Fitting a minibinder to the helical face of a STAS domain

A phenylalanine sits on one helix of a STAS domain-containing protein from Thiomicrospira, amid isoleucine, leucine and methionine side chains and a scattering of polar ones. This surface is the target for a 91-residue minibinder. Every structure and binding outcome here comes from computation, and none from measurement.

Target sequence: MSSQVTLPENLTIHHINDHFAELKQSILSENENLVFDAGQIDSIDTSGLQMLLALVENLKSREVSFNWQNVNSTLKDNALNIGLVSQLQLQ

Starting binder: MKEVEVKISEDVRLKLEVEDDGKFKLIQVFEGTKSVINLNKDISDEQIKQIIENAVKFSLIQGDEEEDEELEEIIEEFLKEALELVKEARQ

Structure prediction before any mutation:
């Protein structure tokens, strides 16, 4: 059964530590399939992208598959700017 | 000379490289998997510090809740070296 993790509206330096604590717990409890819902993302900076990279790398290391829903230009363009589109599987 | 590296854990290494054009790359190696974050040459000292701190913090996602004082000293030393590298690259 797939589990959905809804990403918050602001994935930026001022909020990222709180978000990481919550999202870390959500992904560490999953061992099969996970879906990231990006539809609410309104802003994201390098800190937010670093957090997403870490979450994705954790899933990869545990061989948990994942995919994205509702990817918008905010997430994709910012990921492109720092070279993370492929690593985050946002193609 | 144009790079600094630190071992965060047995499975995690970080490296900051300076390219000839003044751009920076933060390279994260996790269990043999390499991720490269491309950074603009106009990035500030505070942004570099935040990016490195995020990289360390988020790399500990595998359920490791410990905030080790030894790890903190390792991070502080790496930050010092990274900021000196960035400072030299701007000259």
């Amino acid at each position: 059964m797939s589990s959905q993790v809804t990403l918050p509206e602001n994935l930026t330096i001022h909020h990222i530590n709180d978000h990481f604590a919550e999202l870390k717990q959500s992904i560490l409890s999953e061992n099969e399939n996970l879906v990231f819902d990006a539809g609410q993302i309104d802003s994201i900076d390098t800190s937010g992208l670093q957090m997403l990279l870490a979450l994705v790398e954790n899933l990869k290391s545990r061989e948990v598959s994942f995919n994205w829903q509702n990817v918008n230009s905010t997430l994709k363009d910012n990921a492109l700017n720092i070279g993370l589109v492929s690593q985050l599987q946002l193609q | 000379m144009k790079e600094v590296e630190v071992k965060i854990s047995e499975d995690v290494r970080l490296k900051l490289e300076v390219e000839d054009d003044g751009k920076f790359k933060l390279i994260q190696v996790f269990e043999g998997t390499k991720s490269v974050i491309n950074l603009n040459k106009d990035i500030s000292d505070e942004q570099i510090k935040q990016i490195i701190e995020n990289a360390v913090k988020f790399s500990l996602i595998q359920g490791d809740e410990e905030e080790d004082e030894e790890l903190e000293e390792i991070i502080e030393e790496f930050l010092k070296e990274a900021l000196e590298l960035v400072k030299e690259a701007r000259q």

The binder presents its first helix and the edge of a sheet. From the helix, Phe58 lies among target Ile16, Phe20, Gln50, Met51 and Ala54, while Asn54 hydrogen bonds to target Ser47 and Gln50. On the fourth strand, Ile37 meets target Leu53, Ile82 and Leu84, and Asn38 forms a backbone hydrogen bond with target Ile82. All mutations are in the binder, and each mutant is compared with the parent sequence, the best design up to that point.

With N38V/N54Q/F58Y, the binder is predicted to hold the target far more loosely. The mutant cannot be placed reliably, so its contacts are unknown. A hydroxyl added in the largely nonpolar surroundings of binder position 58 may be costly, as may lengthening the amide at 54, but neither is tested alone.

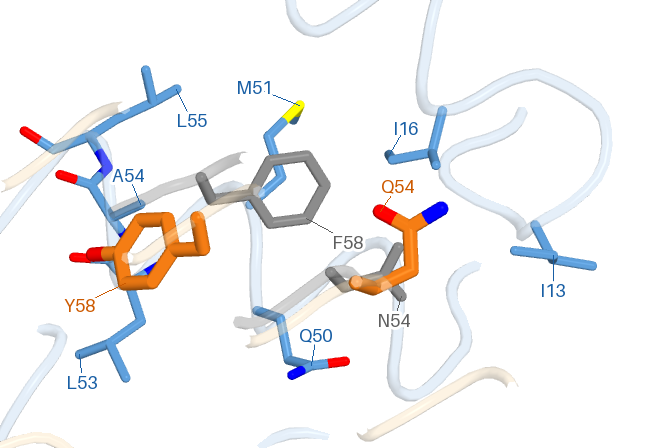
F58Y and N54Q laid onto the parent's pose near target Ile16, Gln50 and Met51, with old side chains gray, new ones orange and target residues blue. In every panel, a dashed line is a polar contact in that particular model; the text counts only contacts that most of the models share.

A55S/F58I/I61V is expected to impair binding severely. Binder Ser55 gains a hydrogen bond to target Gln50, but Ile58 retains only that glutamine of the phenylalanine's partners. Binder Val61 abandons the patch around target Phe20 and Leu55 for Asn17 as the binder moves. The smaller, beta-branched side chains probably leave too much nonpolar surface uncovered.

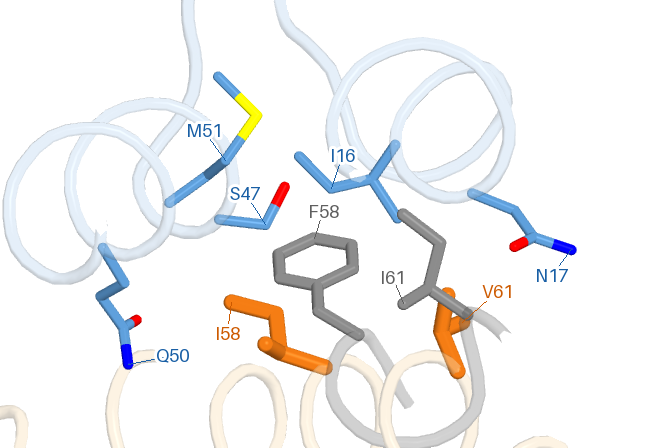
F58I and I61V near target Ile16, Asn17 and Gln50, with the old binder laid onto the new pose.

Q28M/I37L/F58L renders the binder much less potent in the prediction. Binder Leu58 keeps target Phe20, Gln50 and Met51 but loses Ile16 and Ala54, and Met28 finds no lasting partner. Binder Leu37 gives up target Ile82, and the strand's hydrogen bonds to target Ile82 and Glu57 disappear. The damage could lie as much in the displaced strand as in the helix.

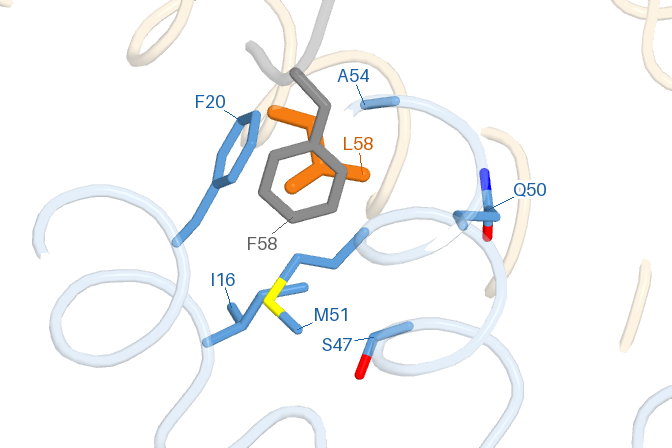
F58L beside target Ile16, Phe20, Gln50 and Met51.

Given Q50E/G63A/D64G, predicted binding drops steeply. Binder Gln50 rested against target Ile13, whereas the glutamate only grazes target Thr46. Binder positions 63 and 64 have no stable contact before or after. The strand again loses its hold on target Ile82. A charge near a nonpolar side chain is one plausible cause, although the other mutations could alter the end of the helix.

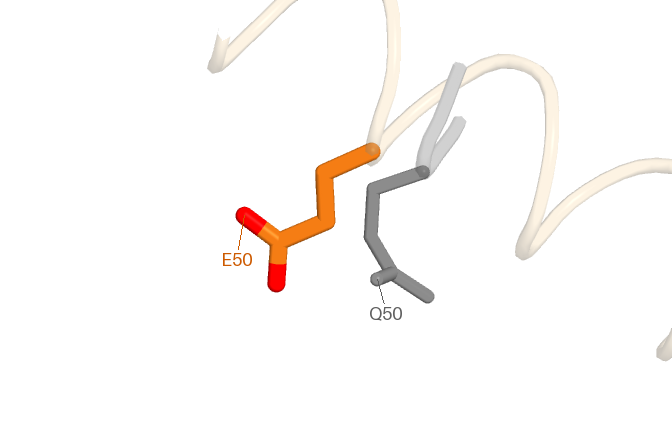
Q50E, with the old binder laid onto the new pose and no target residue close enough to draw.

The computed effect of T33L/S35E/K57Q on binding is a large reduction. Binder Thr33 and Ser35, on the fourth strand, both engaged target Glu57, and neither replacement does. Glu35 also brings a like charge toward that residue. On the helix, binder Gln57 trades the lysine's hydrogen bond with target Asn17 for contact with Ile13, and the whole binder settles differently.

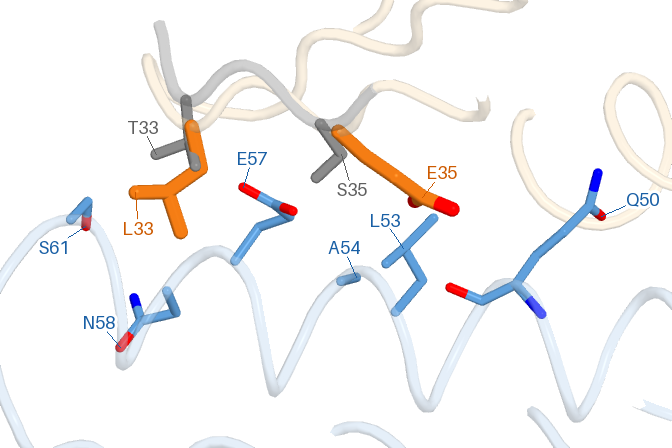
S35E and T33L near target Leu53, Glu57 and Ser61, with the old binder laid onto the new pose.

Relative to the parent sequence, V36A/I51V/Q62M makes a better predicted binder. Gln62, late in the binder helix, only brushed the target, but methionine lies against target Phe20, Lys24, Leu55 and Asn58. Its flexible, nonpolar chain suits this patch and is the likeliest source of the gain, though it is not isolated. Binder Ala36 stays peripheral, Val51 keeps its hold on target Gln50, and Asp64 gains a salt bridge to target Lys24. This mutant becomes the parent sequence.

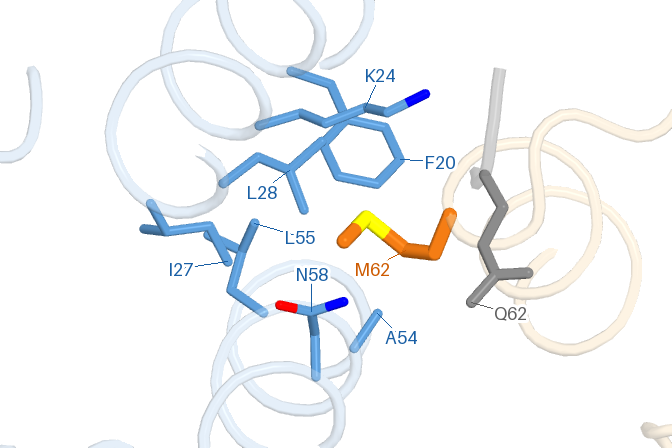
Q62M among target Phe20, Lys24, Leu55 and Asn58, with the old binder laid onto the new pose.

With I37V/A55V, the binder is modelled as binding more loosely. Shortening binder Ile37 preserves contact with target Ile82 but loses Gln50 and Leu53. Binder Val55 skims target Gln50 just as alanine did. The strand's reduced reach is a reasonable explanation, and binder Met62 also slips off target Leu55.

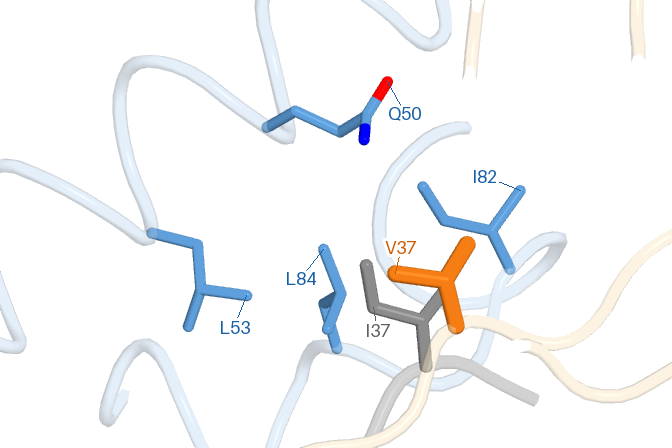
I37V near target Gln50, Leu53, Ile82 and Leu84.

K34E/A36I/I61T probably makes no difference to binding. Binder position 34 loses only a glancing contact with target Gln87, to which Ile36 gains a hydrogen bond involving backbone. Binder Thr61 preserves the isoleucine's contacts with target Phe20 and Lys24, suggesting that a smaller side chain can serve here when Met62 is alongside.

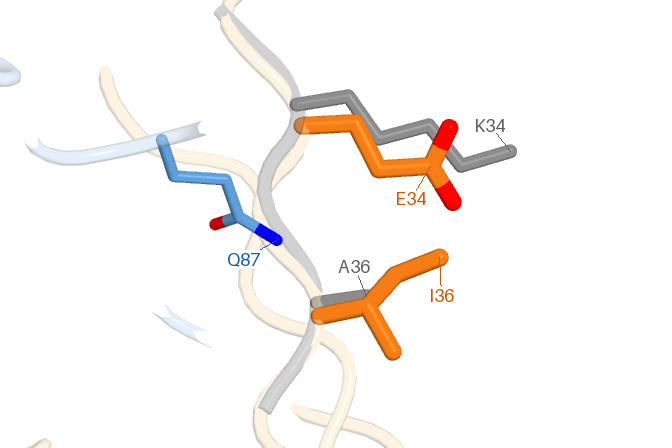
A36I and K34E beside target Gln87.

S35R/F58T is predicted to leave the binder far less potent. Binder Arg35 exchanges target Leu53 for Ala54 and Glu57, but forms no salt bridge. Binder Thr58 reaches only target Phe20, losing Ile16, Gln50 and Met51. A small polar residue seems a poor filling for this hydrophobic part of the site.

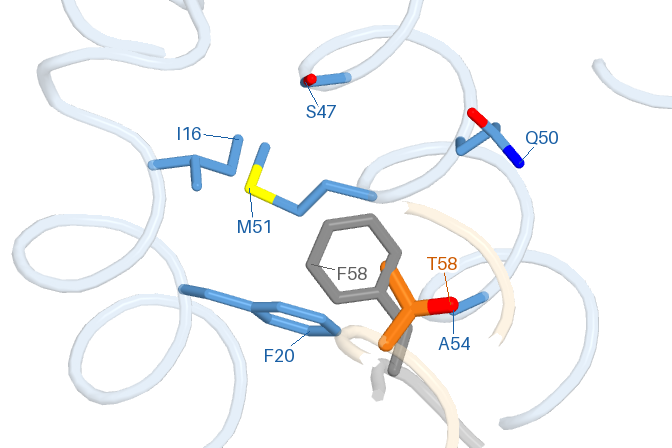
F58T near target Ile16, Phe20, Gln50 and Met51.

Modelled binding falls sharply with S35M/N54Y. Binder Met35 adds target Ala54 and Glu57 to the serine's contact with Leu53. Binder Tyr54 spreads across target Ile13, Asp45, Thr46 and Ser47, but gives up the asparagine's hydrogen bonds. The binder moves and its strand leaves target Ile82, so the extra bulk appears to disturb the fit.

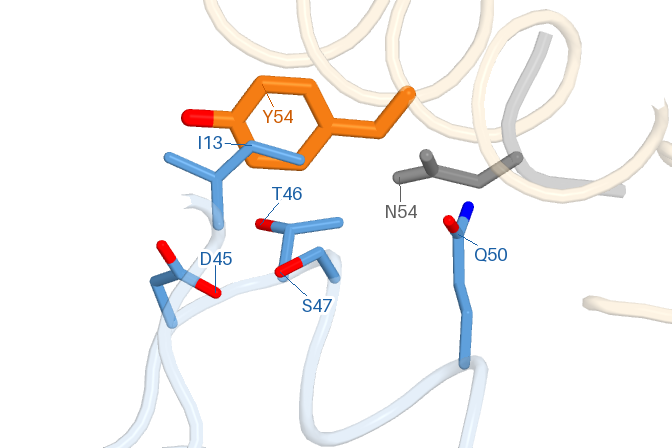
N54Y among target Ile13, Asp45, Thr46 and Ser47.

The predicted effect of E31K/V51F/N54G is a heavy loss of binding. Binder Lys31, in a loop, has no persistent contact. Phe51 extends from the binder helix to target Thr46 and Ile82, while Gly54 cannot supply side-chain hydrogen bonds to target Ser47 and Gln50. Binder Ile37 loses target Gln50 and Ile82 in the new arrangement, perhaps displaced by the ring.

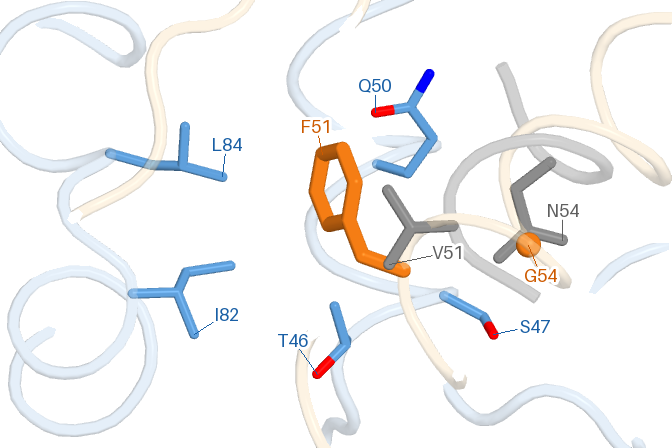
V51F and N54G near target Thr46, Ser47, Gln50 and Ile82.

Compared with the parent sequence, Q50L/F58L gives a better binder by prediction. Binder Leu50 makes no lasting contact, and Leu58 keeps target Ile16, Gln50 and Met51 while exchanging Phe20 for Ser47. The binder repositions, bringing Phe30 of its third strand against target Phe20, Lys24 and Ala54, at the cost of the backbone bond to target Ile82. F58L earlier appeared in a much weaker mutant, so its value seems to depend on the surrounding sequence. Here it may make room for the other ring. Both mutations enter the parent sequence.

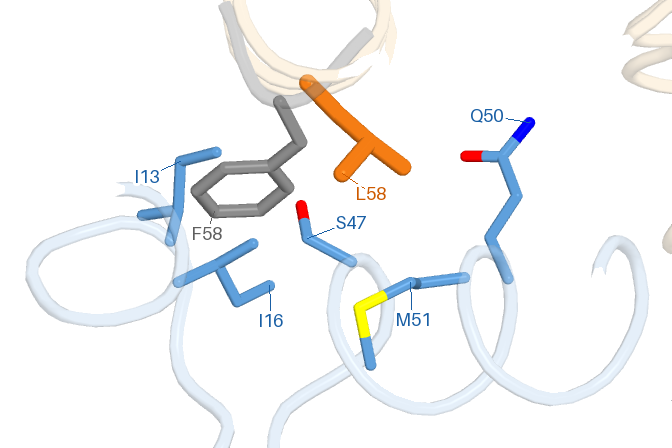
F58L near target Ile16, Ser47, Gln50 and Met51, with the old binder laid onto the new pose.

With N40P/N54D, the binder is expected to bind about as well as the parent. Binder position 40 lies in a loop and touches nothing consistently. Asn54 of the binder now rests against target Ile13, and the similarly shaped aspartate does likewise. Its proximity to the like charge of target Asp45 carries no evident net cost here.

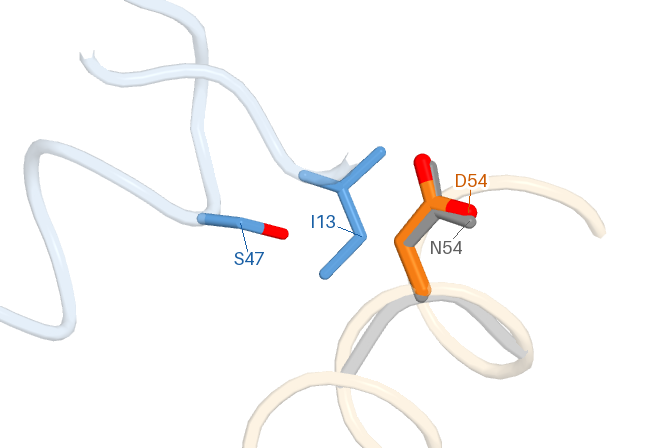
N54D beside target Ile13 and Ser47.

L14F/A36V probably impairs binding. Phe14, on the binder's second strand, loses the leucine's faint contact with target Gln50, while Val36 gains a backbone-mediated hydrogen bond to target Gln87. The binder shifts, forming hydrogen bonds to target Glu57 but pulling Phe30 away from target Phe20, Lys24 and Ala54. The new bonds apparently do not repay the lost aromatic packing.

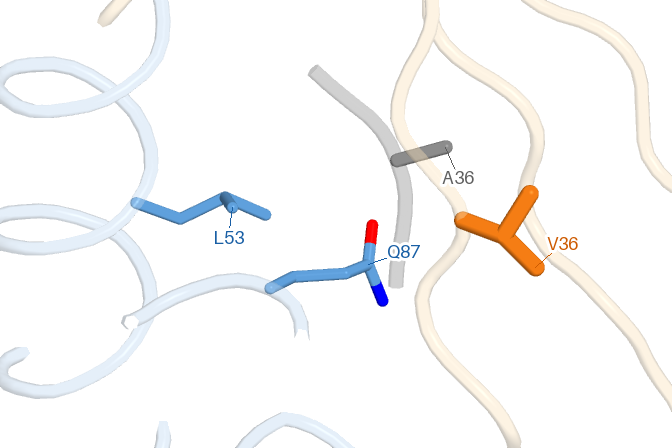
A36V near target Leu53 and Gln87.

L26Y/E31D/A55V renders the binder far less potent in the model. Binder Glu31 had formed a salt bridge with target Lys24 and leaned on Leu28. Aspartate keeps the charge but achieves neither, presumably because it is shorter. Binder Tyr26 gains target Thr46 and Gln50, and Val55 remains marginal, although crowding by either could contribute.

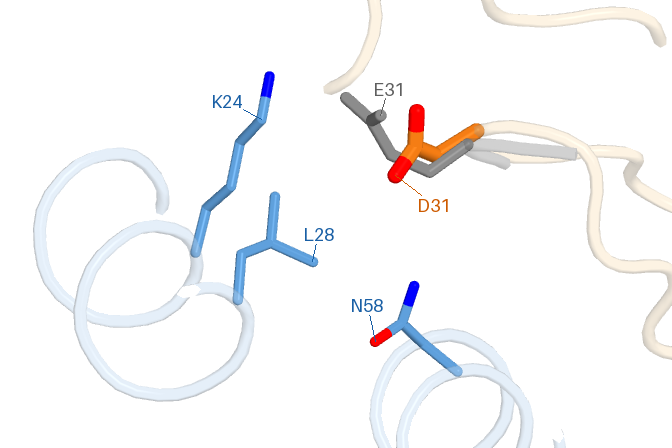
E31D near target Lys24, Leu28 and Asn58.

Given Q28L/A55G, predicted binding stays roughly level. Binder Leu28, on the third strand, makes firmer contact with target Gln50 than the glutamine did, while Gly55 loses the alanine's slight touch on the same residue. The changes may offset each other, or both may matter little.

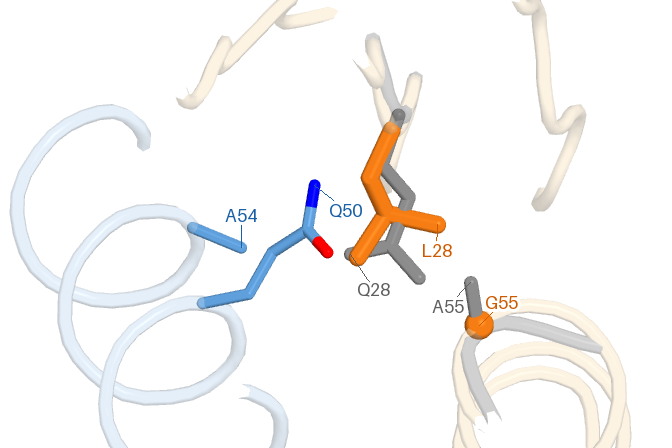
Q28L and A55G beside target Gln50 and Ala54.

The effect of F30L/N54S is a large reduction in computed binding. Binder Leu30 only grazes target Ala54 and no longer reaches Phe20 or Lys24, and neighboring Glu31 loses target Leu28. Binder Ser54 moves from target Ile13 to Thr46 and Ser47. Removal of the ring is the likelier cause, though the mutations are not separated.

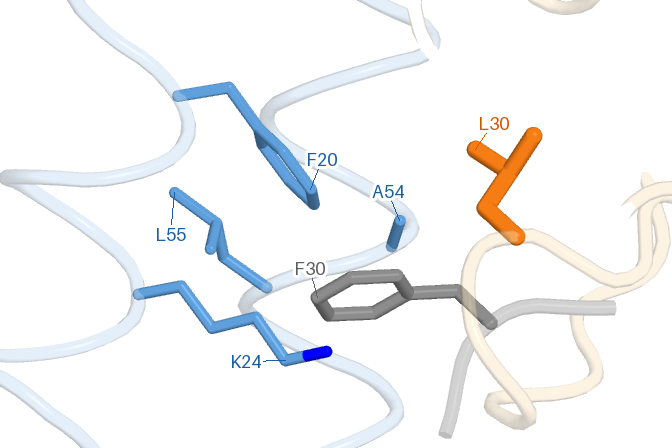
F30L near target Phe20, Lys24 and Ala54.

Relative to the parent sequence, L50E/N54D/L60V makes a much poorer predicted binder. Binder Glu50 skims target Thr46, Val60 stays out of contact, and Asp54 turns to target Thr46 and Ser47, still close to Asp45. Binder Phe30 loses target Ala54. Since N54D was tolerated with N40P, suspicion falls on Val60 or on Glu50, which adds further negative charge near an acidic part of the target.

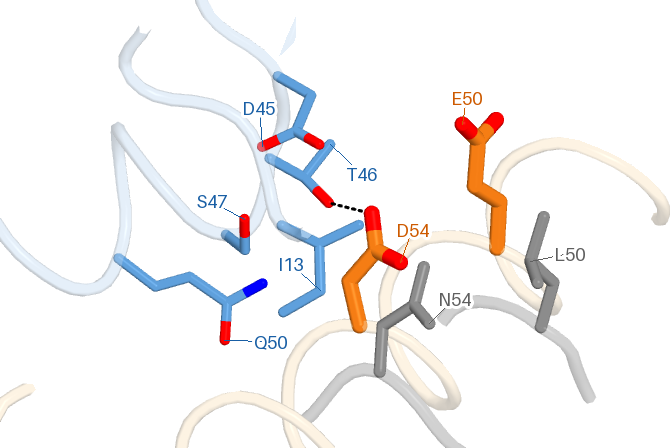
N54D and L50E near target Ile13, Asp45, Thr46 and Ser47.

The best design overall carries V36A/Q50L/I51V/F58L/Q62M. It is predicted to bind far better than the starting binder, and its interface is modelled with confidence.

Final binder: MKEVEVKISEDVRLKLEVEDDGKFKLIQVFEGTKSAINLNKDISDEQIKLVIENAVKLSLIMGDEEEDEELEEIIEEFLKEALELVKEARQ

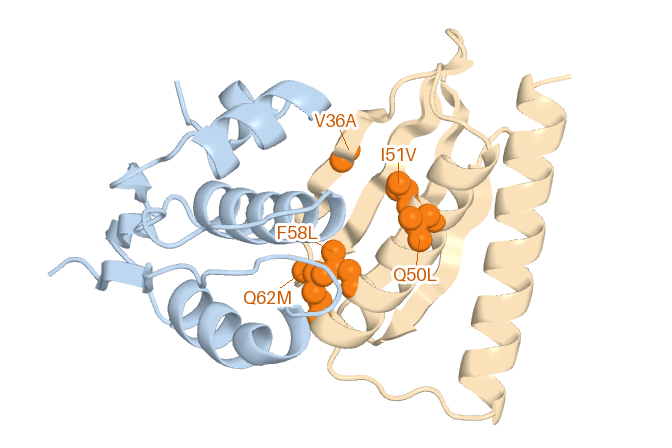
The final complex, with the target pale blue, the binder pale orange and side chains that differ from the start shown as orange spheres.

The predictions favor nonpolar coverage of target Phe20 and its neighbors. In the final arrangement, this calls for an aromatic ring at binder position 30, leucine at 58 against target Ile16 and Met51, and isoleucine at 61 and methionine at 62 beside Phe20. At the rim, they favor a glutamate at binder position 31 that can reach target Lys24. Along the binder's fourth strand, they favor threonine at 33 to hydrogen bond with target Ser61, a small serine at 35 beside target Leu53 and Glu57, and isoleucine at 37 against target Leu84. Binder position 54, next to target Ile13, appears to suit a side chain of asparagine's size.

The predictions disfavor mutants with glutamate at binder position 50, long side chains at 35, valine at 55, or polar or beta-branched residues at 58. Each of these was tried alongside other mutations, so the individual assignments remain inferences. Across the series, an added hydrogen bond seldom appears to make up for uncovering the target's hydrophobic patch.